# Nanobody substitutions against an Elusimicrobiota RNA-binding protein

The target is an RNA-binding protein from unclassified Elusimicrobiota, possibly a single domain of it.

Target sequence: MAITPGSDVIEFLKKKLGLDEKIMVLPAVWEKVLGPLAAGAEITGIKSGQLLVDVVSSAHFQEITLRRREIINKINQHFGRERVVRDIKIRIKQTEA

Starting nanobody (VHH), numbered sequentially along the chain: QVQLVESGGGLVRPGGSLRLSCAASGSISSLNSLGWYRQAPGKQRELVARILSSGYAYYADSVKGRFTISRDNAKNAVYLQMNSLKPEDTAVYYCNAYAFILILYRYWGQGTQVTVSS

Folding the sequences together gives this model.
């Protein structure tokens, strides 16, 4: 590392890695919460607490919509007291452009 | 970065079988999902099958019961077993990998042609 040594630099890297690790775990948490439904529902992003999701069918759209509150609560429980996800925005995507 | 190479395509008669293979140059254990898409002439690329690291799989309605997706992390490979092939299955088949790390990463192979014809 070409960064000047110091506790502030080390602490900055720890915070950055910790944030990256939460985001990296999010797809696994999604799969755990949704189970088989996740095979038809892909995370494409997260923006200001809004989880962006593409689903393969209207059935997947409907199921996630019905379970929206449950899914959000279960995802956030994984991160303890941190509210990582506030909403889920769903798009039906039947083809790849 | 991950590179994907498909193989196993070819010409087969209706009712026949083919097994597509997708070899990855990087570890597939870090990927969130692996799948197969296909594109017929004049059509958009469509999802055929997807398998998650958990083993859960999704199949398009048009292939359910005929196609099986599987992954072998030790061999760094993904397979698509295609049975009871129909002329409508004729397409270029692409291996696809998805990873969500800070941003969306999606990797594509170059494709393998499958032709189902009398």
């Amino acid at each position: 590392m070409a960064i000047t040594p110091g506790s502030d630099v080390i602490e900055f890297l720890k915070k950055k890695l910790g944030l990256d690790e939460k985001i990296m775990v999010l797809p696994a948490v999604w799969e755990k919460v949704l189970g088989p439904l996740a095979a038809g529902a892909e995370i494409t992003g997260i923006k200001s607490g809004q989880l962006l999701v593409d689903v393969v069918s209207s059935a997947h759209f409907q199921e996630i919509t019905l379970r929206r509150r449950e899914i959000i609560n279960k995802i956030n429980q994984h991160f303890g007291r941190e509210r990582v996800v506030r909403d889920i925005k769903i798009r039906i995507k039947q083809t790849e452009a | 970065q991950v590179q994907l190479v498909e193989s196993g395509g070819g010409l087969v008669r209706p009712g026949g079988s083919l097994r597509l293979s997708c070899a990855a140059s990087g570890s597939i254990s870090s990927l969130n999902s692996l799948g197969w898409y296909r594109q017929a002439p004049g059509k958009q690329r469509e999802l055929v099958a997807r398998i998650l690291s958990s083993g859960y799989a999704y199949y398009a309605d048009s292939v359910k019961g005929r196609f099986t997706i599987s992954r072998d992390n030790a061999k760094n490979a993904v397979y698509l077993q295609m049975n009871s092939l129909k002329p409508e299955d004729t397409a270029v088949y692409y291996c696809n990998a998805y990873a969500f790390i800070l941003i969306l990463y999606r990797y594509w192979g170059q494709g393998t042609q499958v032709t189902v014809s009398s």

All structures and binding effects here are computational predictions, not experimental measurements.

## Trial 1: Y56->I and L102->F

The parent, meaning the best design so far, is initially the starting nanobody. Its Y56, in CDR2, packs against target G35 and P36, while L102, in CDR3, grazes target I23. The pair is predicted to be strongly damaging. The variant has no reliable pose, and the two effects cannot be separated.

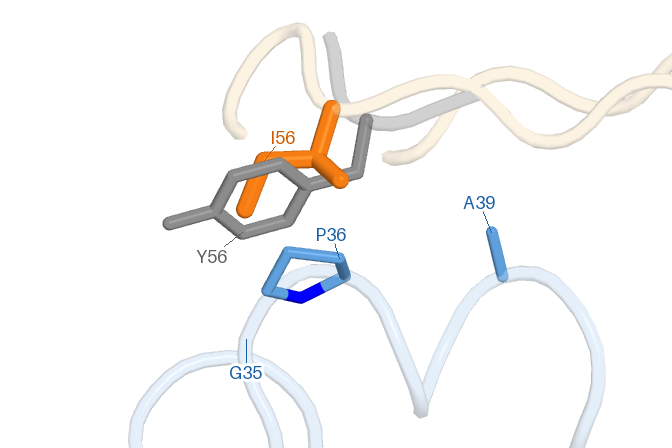
Y56->I beside target G35, P36 and A39, with the old side chain gray, the new one orange and target residues blue. The close-ups each come from a single predicted structure, whose polar contacts are dashed; some don't hold up in repeat predictions, and the text doesn't count them.

## Trial 2: L52->F

L52 in CDR2 sits against target E31, A38 and A39. Phenylalanine here is predicted to be severely damaging, leaving the binding mode uncertain. The ring is probably too bulky for a spot so close to the target's helical surface.

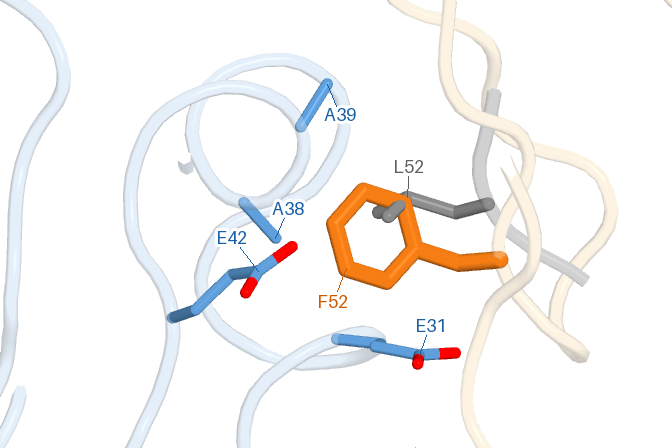
L52->F with target E31, A38, A39 and E42.

## Trial 3: Y56->L

This trial changes only the tyrosine covering target G35 and P36. The substitution is predicted to be highly damaging, and no convincing complex forms. Glycine and proline offer a shallow surface that a flat ring may cover better than a branched side chain.

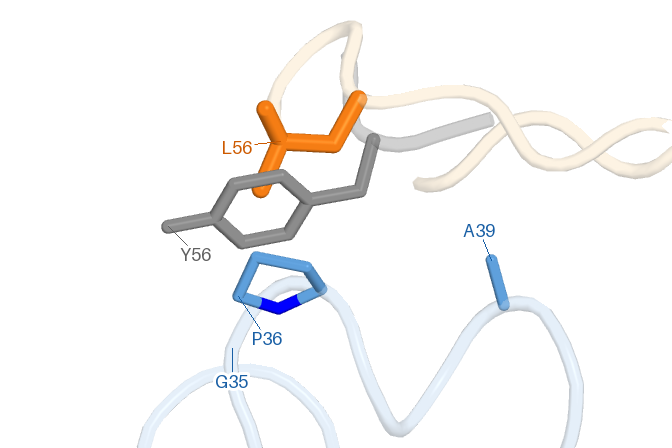
Y56->L with target G35, P36 and A39.

## Trial 4: Y58->I

Y58 in CDR2 spans target A39, V56 and H60. Isoleucine is predicted to be strongly damaging. It cannot reach as far as tyrosine, but without a dependable pose the cause remains unclear.

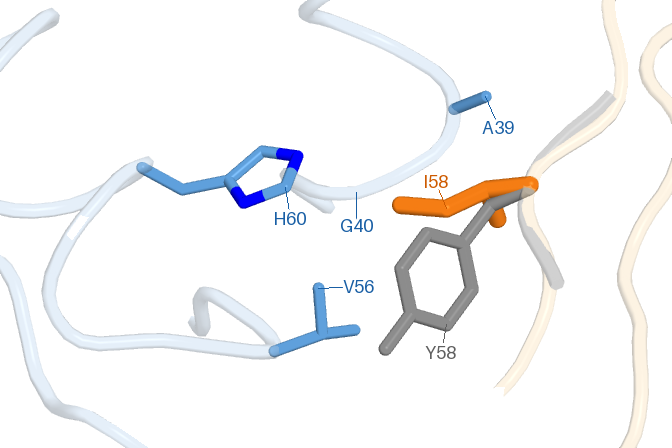
Y58->I, overlaid on the parent's pose, with target A39, V56 and H60.

## Trial 5: S53->Y and F100->Q

S53 in CDR2 only brushes target E31, whereas F100 in CDR3 lies on target P27, I43, T44 and G45. Together the substitutions are predicted to be very damaging, and the placement becomes uncertain. A polar amide likely suits this largely nonpolar patch poorly, though the added bulk at 53 may also contribute.

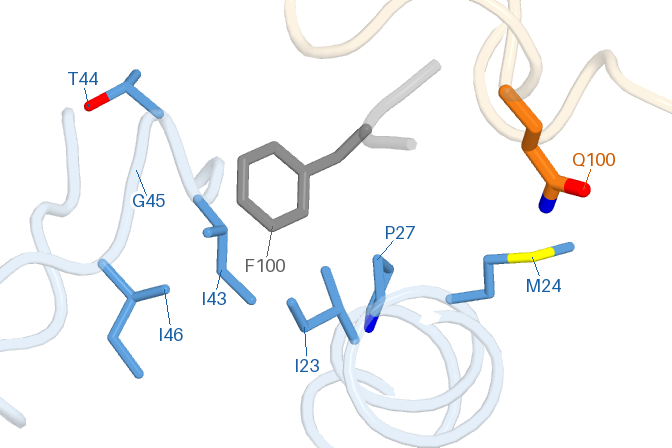
F100->Q, overlaid on the parent's pose, with target P27, I43, T44 and G45.

## Trial 6: L52->F and S53->I

L52 contacts target E31, A38 and A39, and S53 lies at the edge of that glutamate. Enlarging both is predicted to be severely damaging, with no trustworthy pose. L52->F does this alone, so little can be learned about isoleucine at 53.

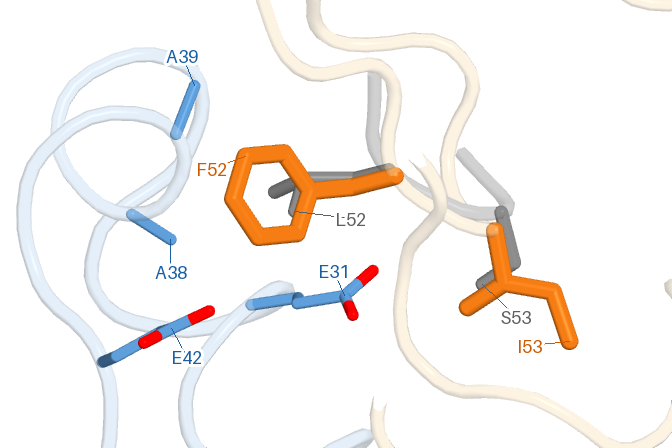
L52->F and S53->I, overlaid on the parent's pose, with target E31, A38 and A39.

## Trial 7: Y56->F and L104->D

Y56 rests on target G35 and P36, and L104 in CDR3 lightly touches target I43 and T44. The combination is predicted to be highly damaging and yields no settled pose. Since phenylalanine keeps the ring, the likelier cause is the aspartate, a negative charge near target E42, but neither is tested alone.

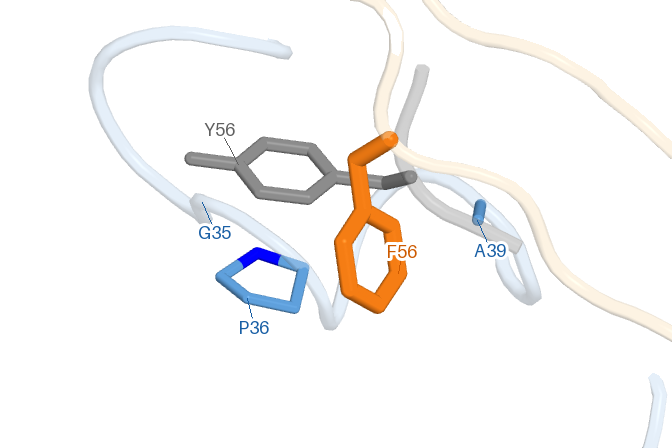
Y56->F with target G35, P36 and A39.

## Trial 8: L104->F and R106->T

L104 skims target I43 and T44, while R106 in CDR3 forms a salt bridge with target E42. This pair is predicted to be strongly damaging, and the nanobody cannot be placed reliably. Threonine cannot supply the salt bridge, and the larger residue at 104 may also crowd the target strand.

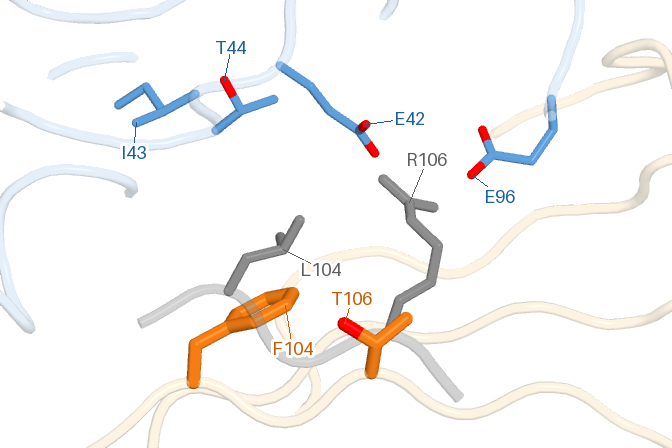
L104->F and R106->T, overlaid on the parent's pose, with target E42, I43, T44 and E96.

## Trial 9: I101->R

I101 in CDR3 makes marginal contact with target M24. Arginine is predicted to be very damaging, with no credible pose. A charge may be unwelcome beside methionine, although so slight a contact hardly explains the size of the effect.

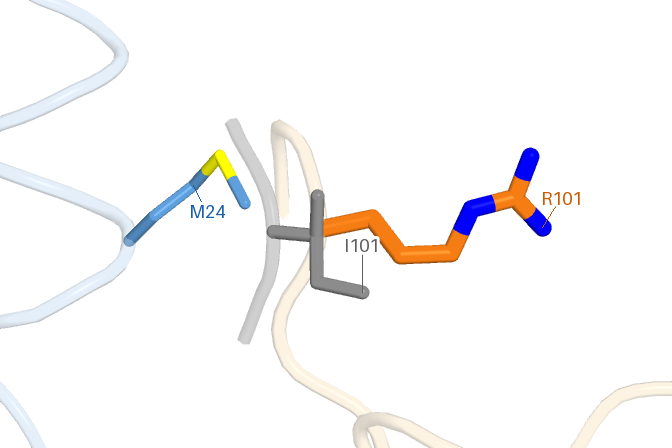
I101->R with target M24.

## Trial 10: Y58->K and L102->N

Y58 lies across target A39, V56 and H60, and L102 just reaches target I23. The two are predicted to be severely damaging, and the complex is poorly defined. Both put polar groups near nonpolar target residues, so either could be responsible.

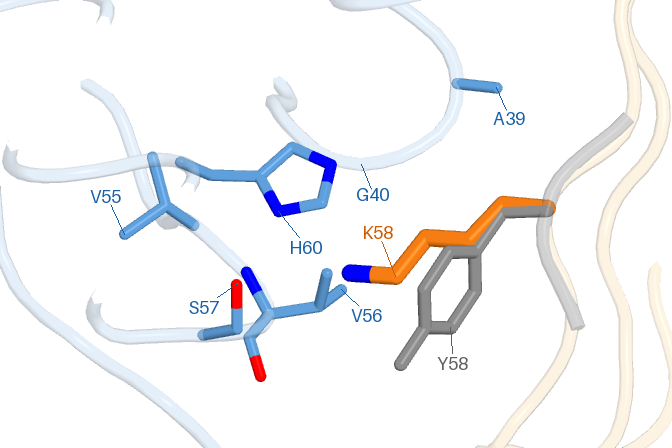
Y58->K, overlaid on the parent's pose, with target A39, V56 and H60.

## Trial 11: L52->V

The leucine against target E31, A38 and A39 is shortened by one carbon. This is predicted to be strongly advantageous, and the variant becomes the parent. V52 keeps its contacts with target E31 and A39 but gives up A38. The backbone of binder S54 gains a hydrogen bond to target E31, and framework L47 now packs against target V56. A smaller nonpolar residue probably lets CDR2 settle more snugly, consistent with the result for phenylalanine.

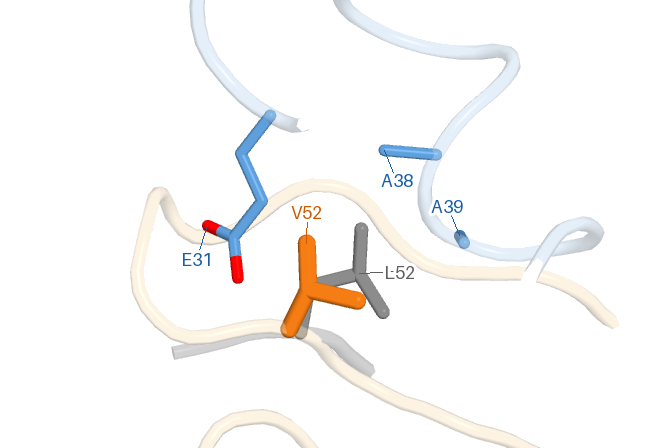
L52->V with target E31, A38 and A39.

## Trial 12: Y56->F and Y58->T

In the new parent, Y56 still covers target G35 and P36, and Y58 spans target A39, V56 and H60. The pair is predicted to be tolerated, with no clear gain, so it is not carried forward. F56 keeps both contacts, suggesting that the ring matters more than the hydroxyl. T58 retains only target A39, while binder Y98 and L102 gain packing on target I43 and D20, respectively. The full reach of Y58 thus appears dispensable in this background.

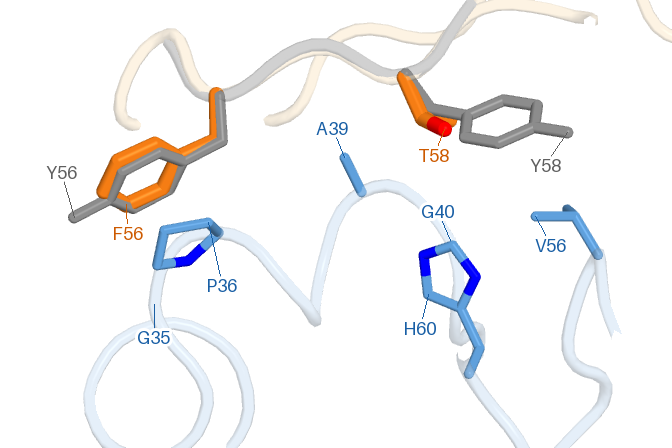
Y56->F and Y58->T with target G35, P36, A39, V56 and H60.

## Trial 13: S53->T and A57->T

The backbone of S53 now hydrogen-bonds to target E31, and A57 in CDR2 grazes target A39. The two threonines are predicted to be tolerated, and the parent stays unchanged. T53 loses the hydrogen bond, and each new residue makes only glancing contact, so these side chains seem peripheral.

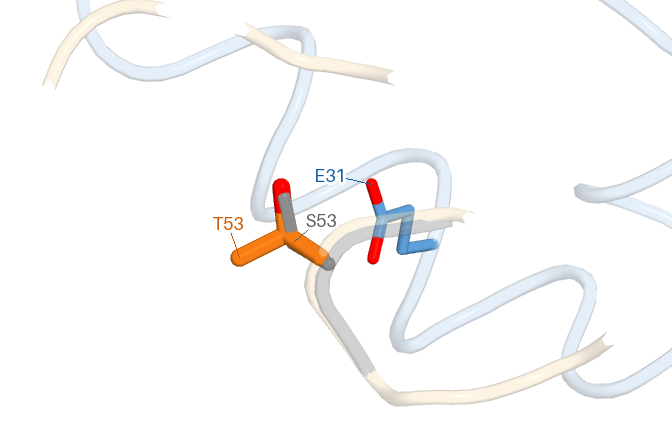
S53->T with target E31.

## Trial 14: S33->Y and S54->N

S33 in CDR1 hydrogen-bonds to target E42, and S54 bonds to target E31 through both backbone and side chain. Replacing them is predicted to be strongly damaging. Y33 packs against target E42 and bonds to the backbone of target I43, while N54 touches target E31 but keeps only the backbone bond. Binder L47 also leaves target V56. The new contacts apparently do not make up for losing two serine bonds to glutamates.

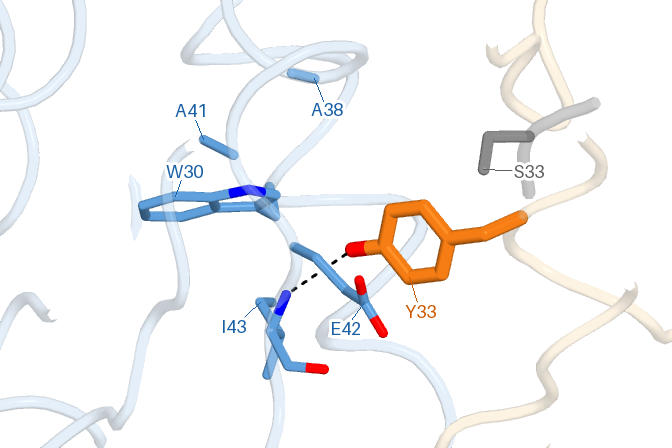
S33->Y with target W30, A38, E42 and I43.

## Trial 15: S53->L and Y58->R

S53 offers its backbone to target E31, and Y58 contacts target A39, V56 and H60. Changing both is predicted to be highly damaging, with no reliable pose. As with lysine earlier, a long positive side chain at 58 may fit poorly, but neither is tested alone.

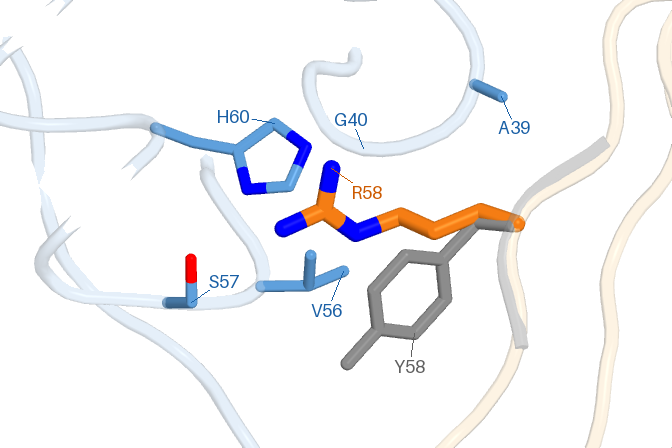
Y58->R, overlaid on the parent's pose, with target A39, V56 and H60.

## Trial 16: S53->R and L102->Y

S53 has its backbone bond to target E31, whereas L102 has no steady target contact in this parent. The pair is predicted to be advantageous and forms the next parent. Y102 packs against target D20, I23 and M24, while R53 only brushes target E31. Binder Y98 gains contact with target I43, and I101 loses target M24. The contacts point to the tyrosine, whose ring and hydroxyl suit a mixed nonpolar and acidic surface, but its effect is not isolated.

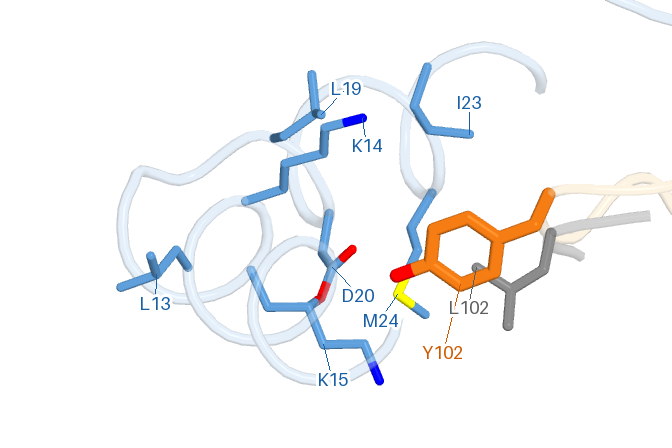
L102->Y with target L19, D20, I23 and M24.

## Trial 17: S54->R and L104->F

S54 bonds twice to target E31, and L104 lightly contacts target I43 and T44. These substitutions are predicted to be severely damaging, leaving no dependable pose. Arginine may be too long to reproduce serine's close bond despite its complementary charge. Phenylalanine at 104 could also be responsible, as it appears in the damaging pair of trial 8.

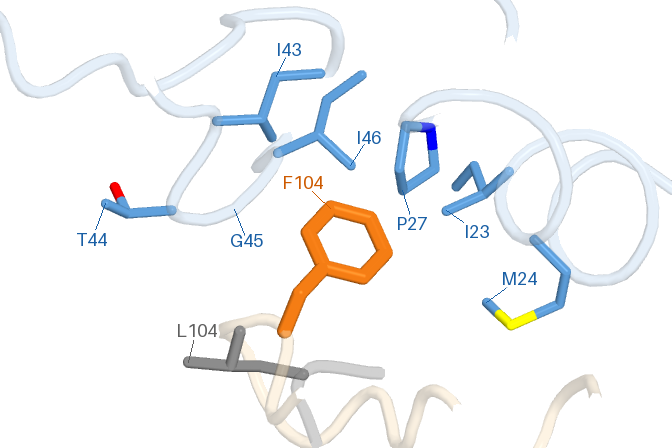
L104->F with target P27, I43, T44 and G45.

## Trial 18: V52->S and Y102->P

V52 packs against target E31 and A39, and Y102 against target D20, I23 and M24. The combination is predicted to be very damaging. S52 hydrogen-bonds to target E31 but loses valine's packing, and P102 merely grazes target L19 and M24. Binder R106 gains a salt bridge to target E96. The added polar contacts probably cannot offset the packing lost at both sites, and proline may also distort CDR3.

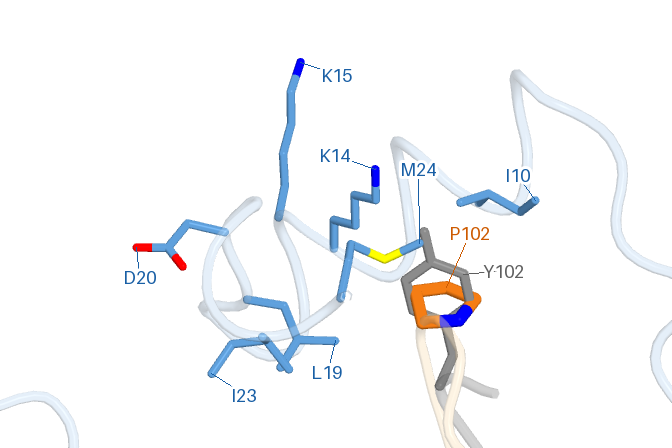
Y102->P with target L19, D20, I23 and M24.

## Trial 19: Y98->A and I101->Y

Y98 in CDR3 packs against target E42 and I43 and hydrogen-bonds to the latter's backbone, while I101 has no steady contact. Together the substitutions are predicted to be advantageous, and both are kept. A98 only skims target E42, but Y101 covers target D20, I23 and M24. Binder F100 extends to target I46, Y102 pairs backbone to backbone with that residue, and the R53 backbone bonds to target E31. The bond from S33 to target E42 is lost, as is packing of R45 on target E96 and L47 on target V56. Removing one ring and adding another may let CDR3 lie closer to the target, though the credit cannot be divided.

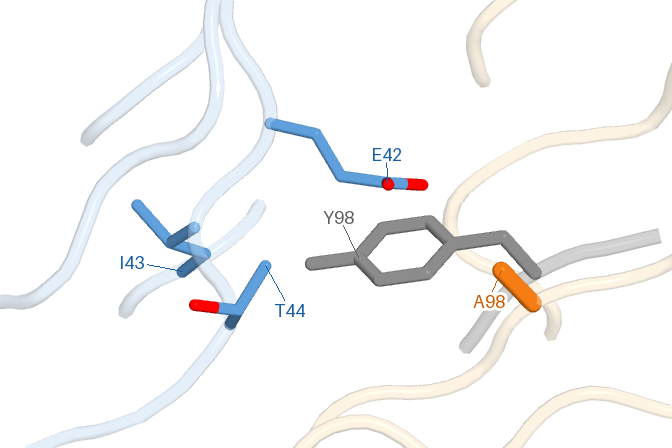
Y98->A with target E42, I43 and T44.

## Final design

The best design carries L52->V, S53->R, Y98->A, I101->Y and L102->Y. It has a confidently modelled interface and is predicted to be far better than the starting nanobody.

Final sequence: QVQLVESGGGLVRPGGSLRLSCAASGSISSLNSLGWYRQAPGKQRELVARIVRSGYAYYADSVKGRFTISRDNAKNAVYLQMNSLKPEDTAVYYCNAAAFYYILYRYWGQGTQVTVSS

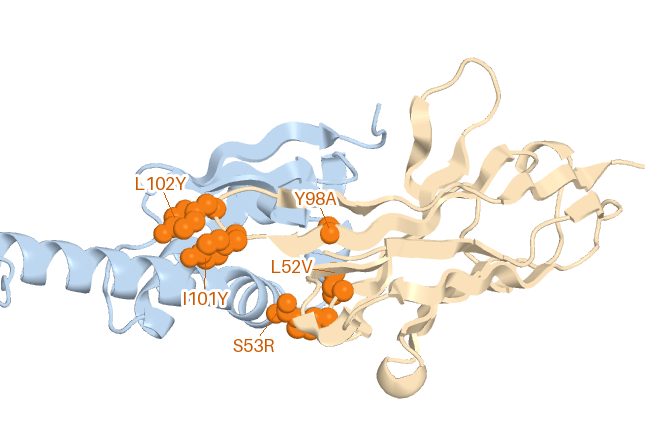
The whole final complex, with the target pale blue, the binder pale orange and the side chains that differ from the start as orange spheres.

## What the target wants from a binder

In CDR2, the predictions favor a small nonpolar residue at 52 against target E31 and A39, serine at 54 bonded to target E31, and an aromatic ring at 56 over target G35 and P36.

In CDR3, they favor aromatics at 100 to 102. F100 covers target L26, P27 and I43 to I46, and the two tyrosines meet the helical patch at target D20, I23 and M24. The backbones of binder 102 and 104 pair with target I46 and T44, and alanine suffices at 98 alongside Y101.

Throughout the improvements, binder R50 and R106 are retained, and both end in salt bridges to target E42, with R106 also reaching target E96. Framework Y37, Q44, R45, L47 and W108 hold target Q94 to E96, although no trial varies them.

The predictions disfavor phenylalanine at 52, leucine at 56, isoleucine at 58 and arginine at 101, each tested alone in the starting design. Evidence from pairs is weaker, but argues against larger residues at 54, positive charges at 58, glutamine at 100, proline at 102, aspartate or phenylalanine at 104, and removing the charge at 106.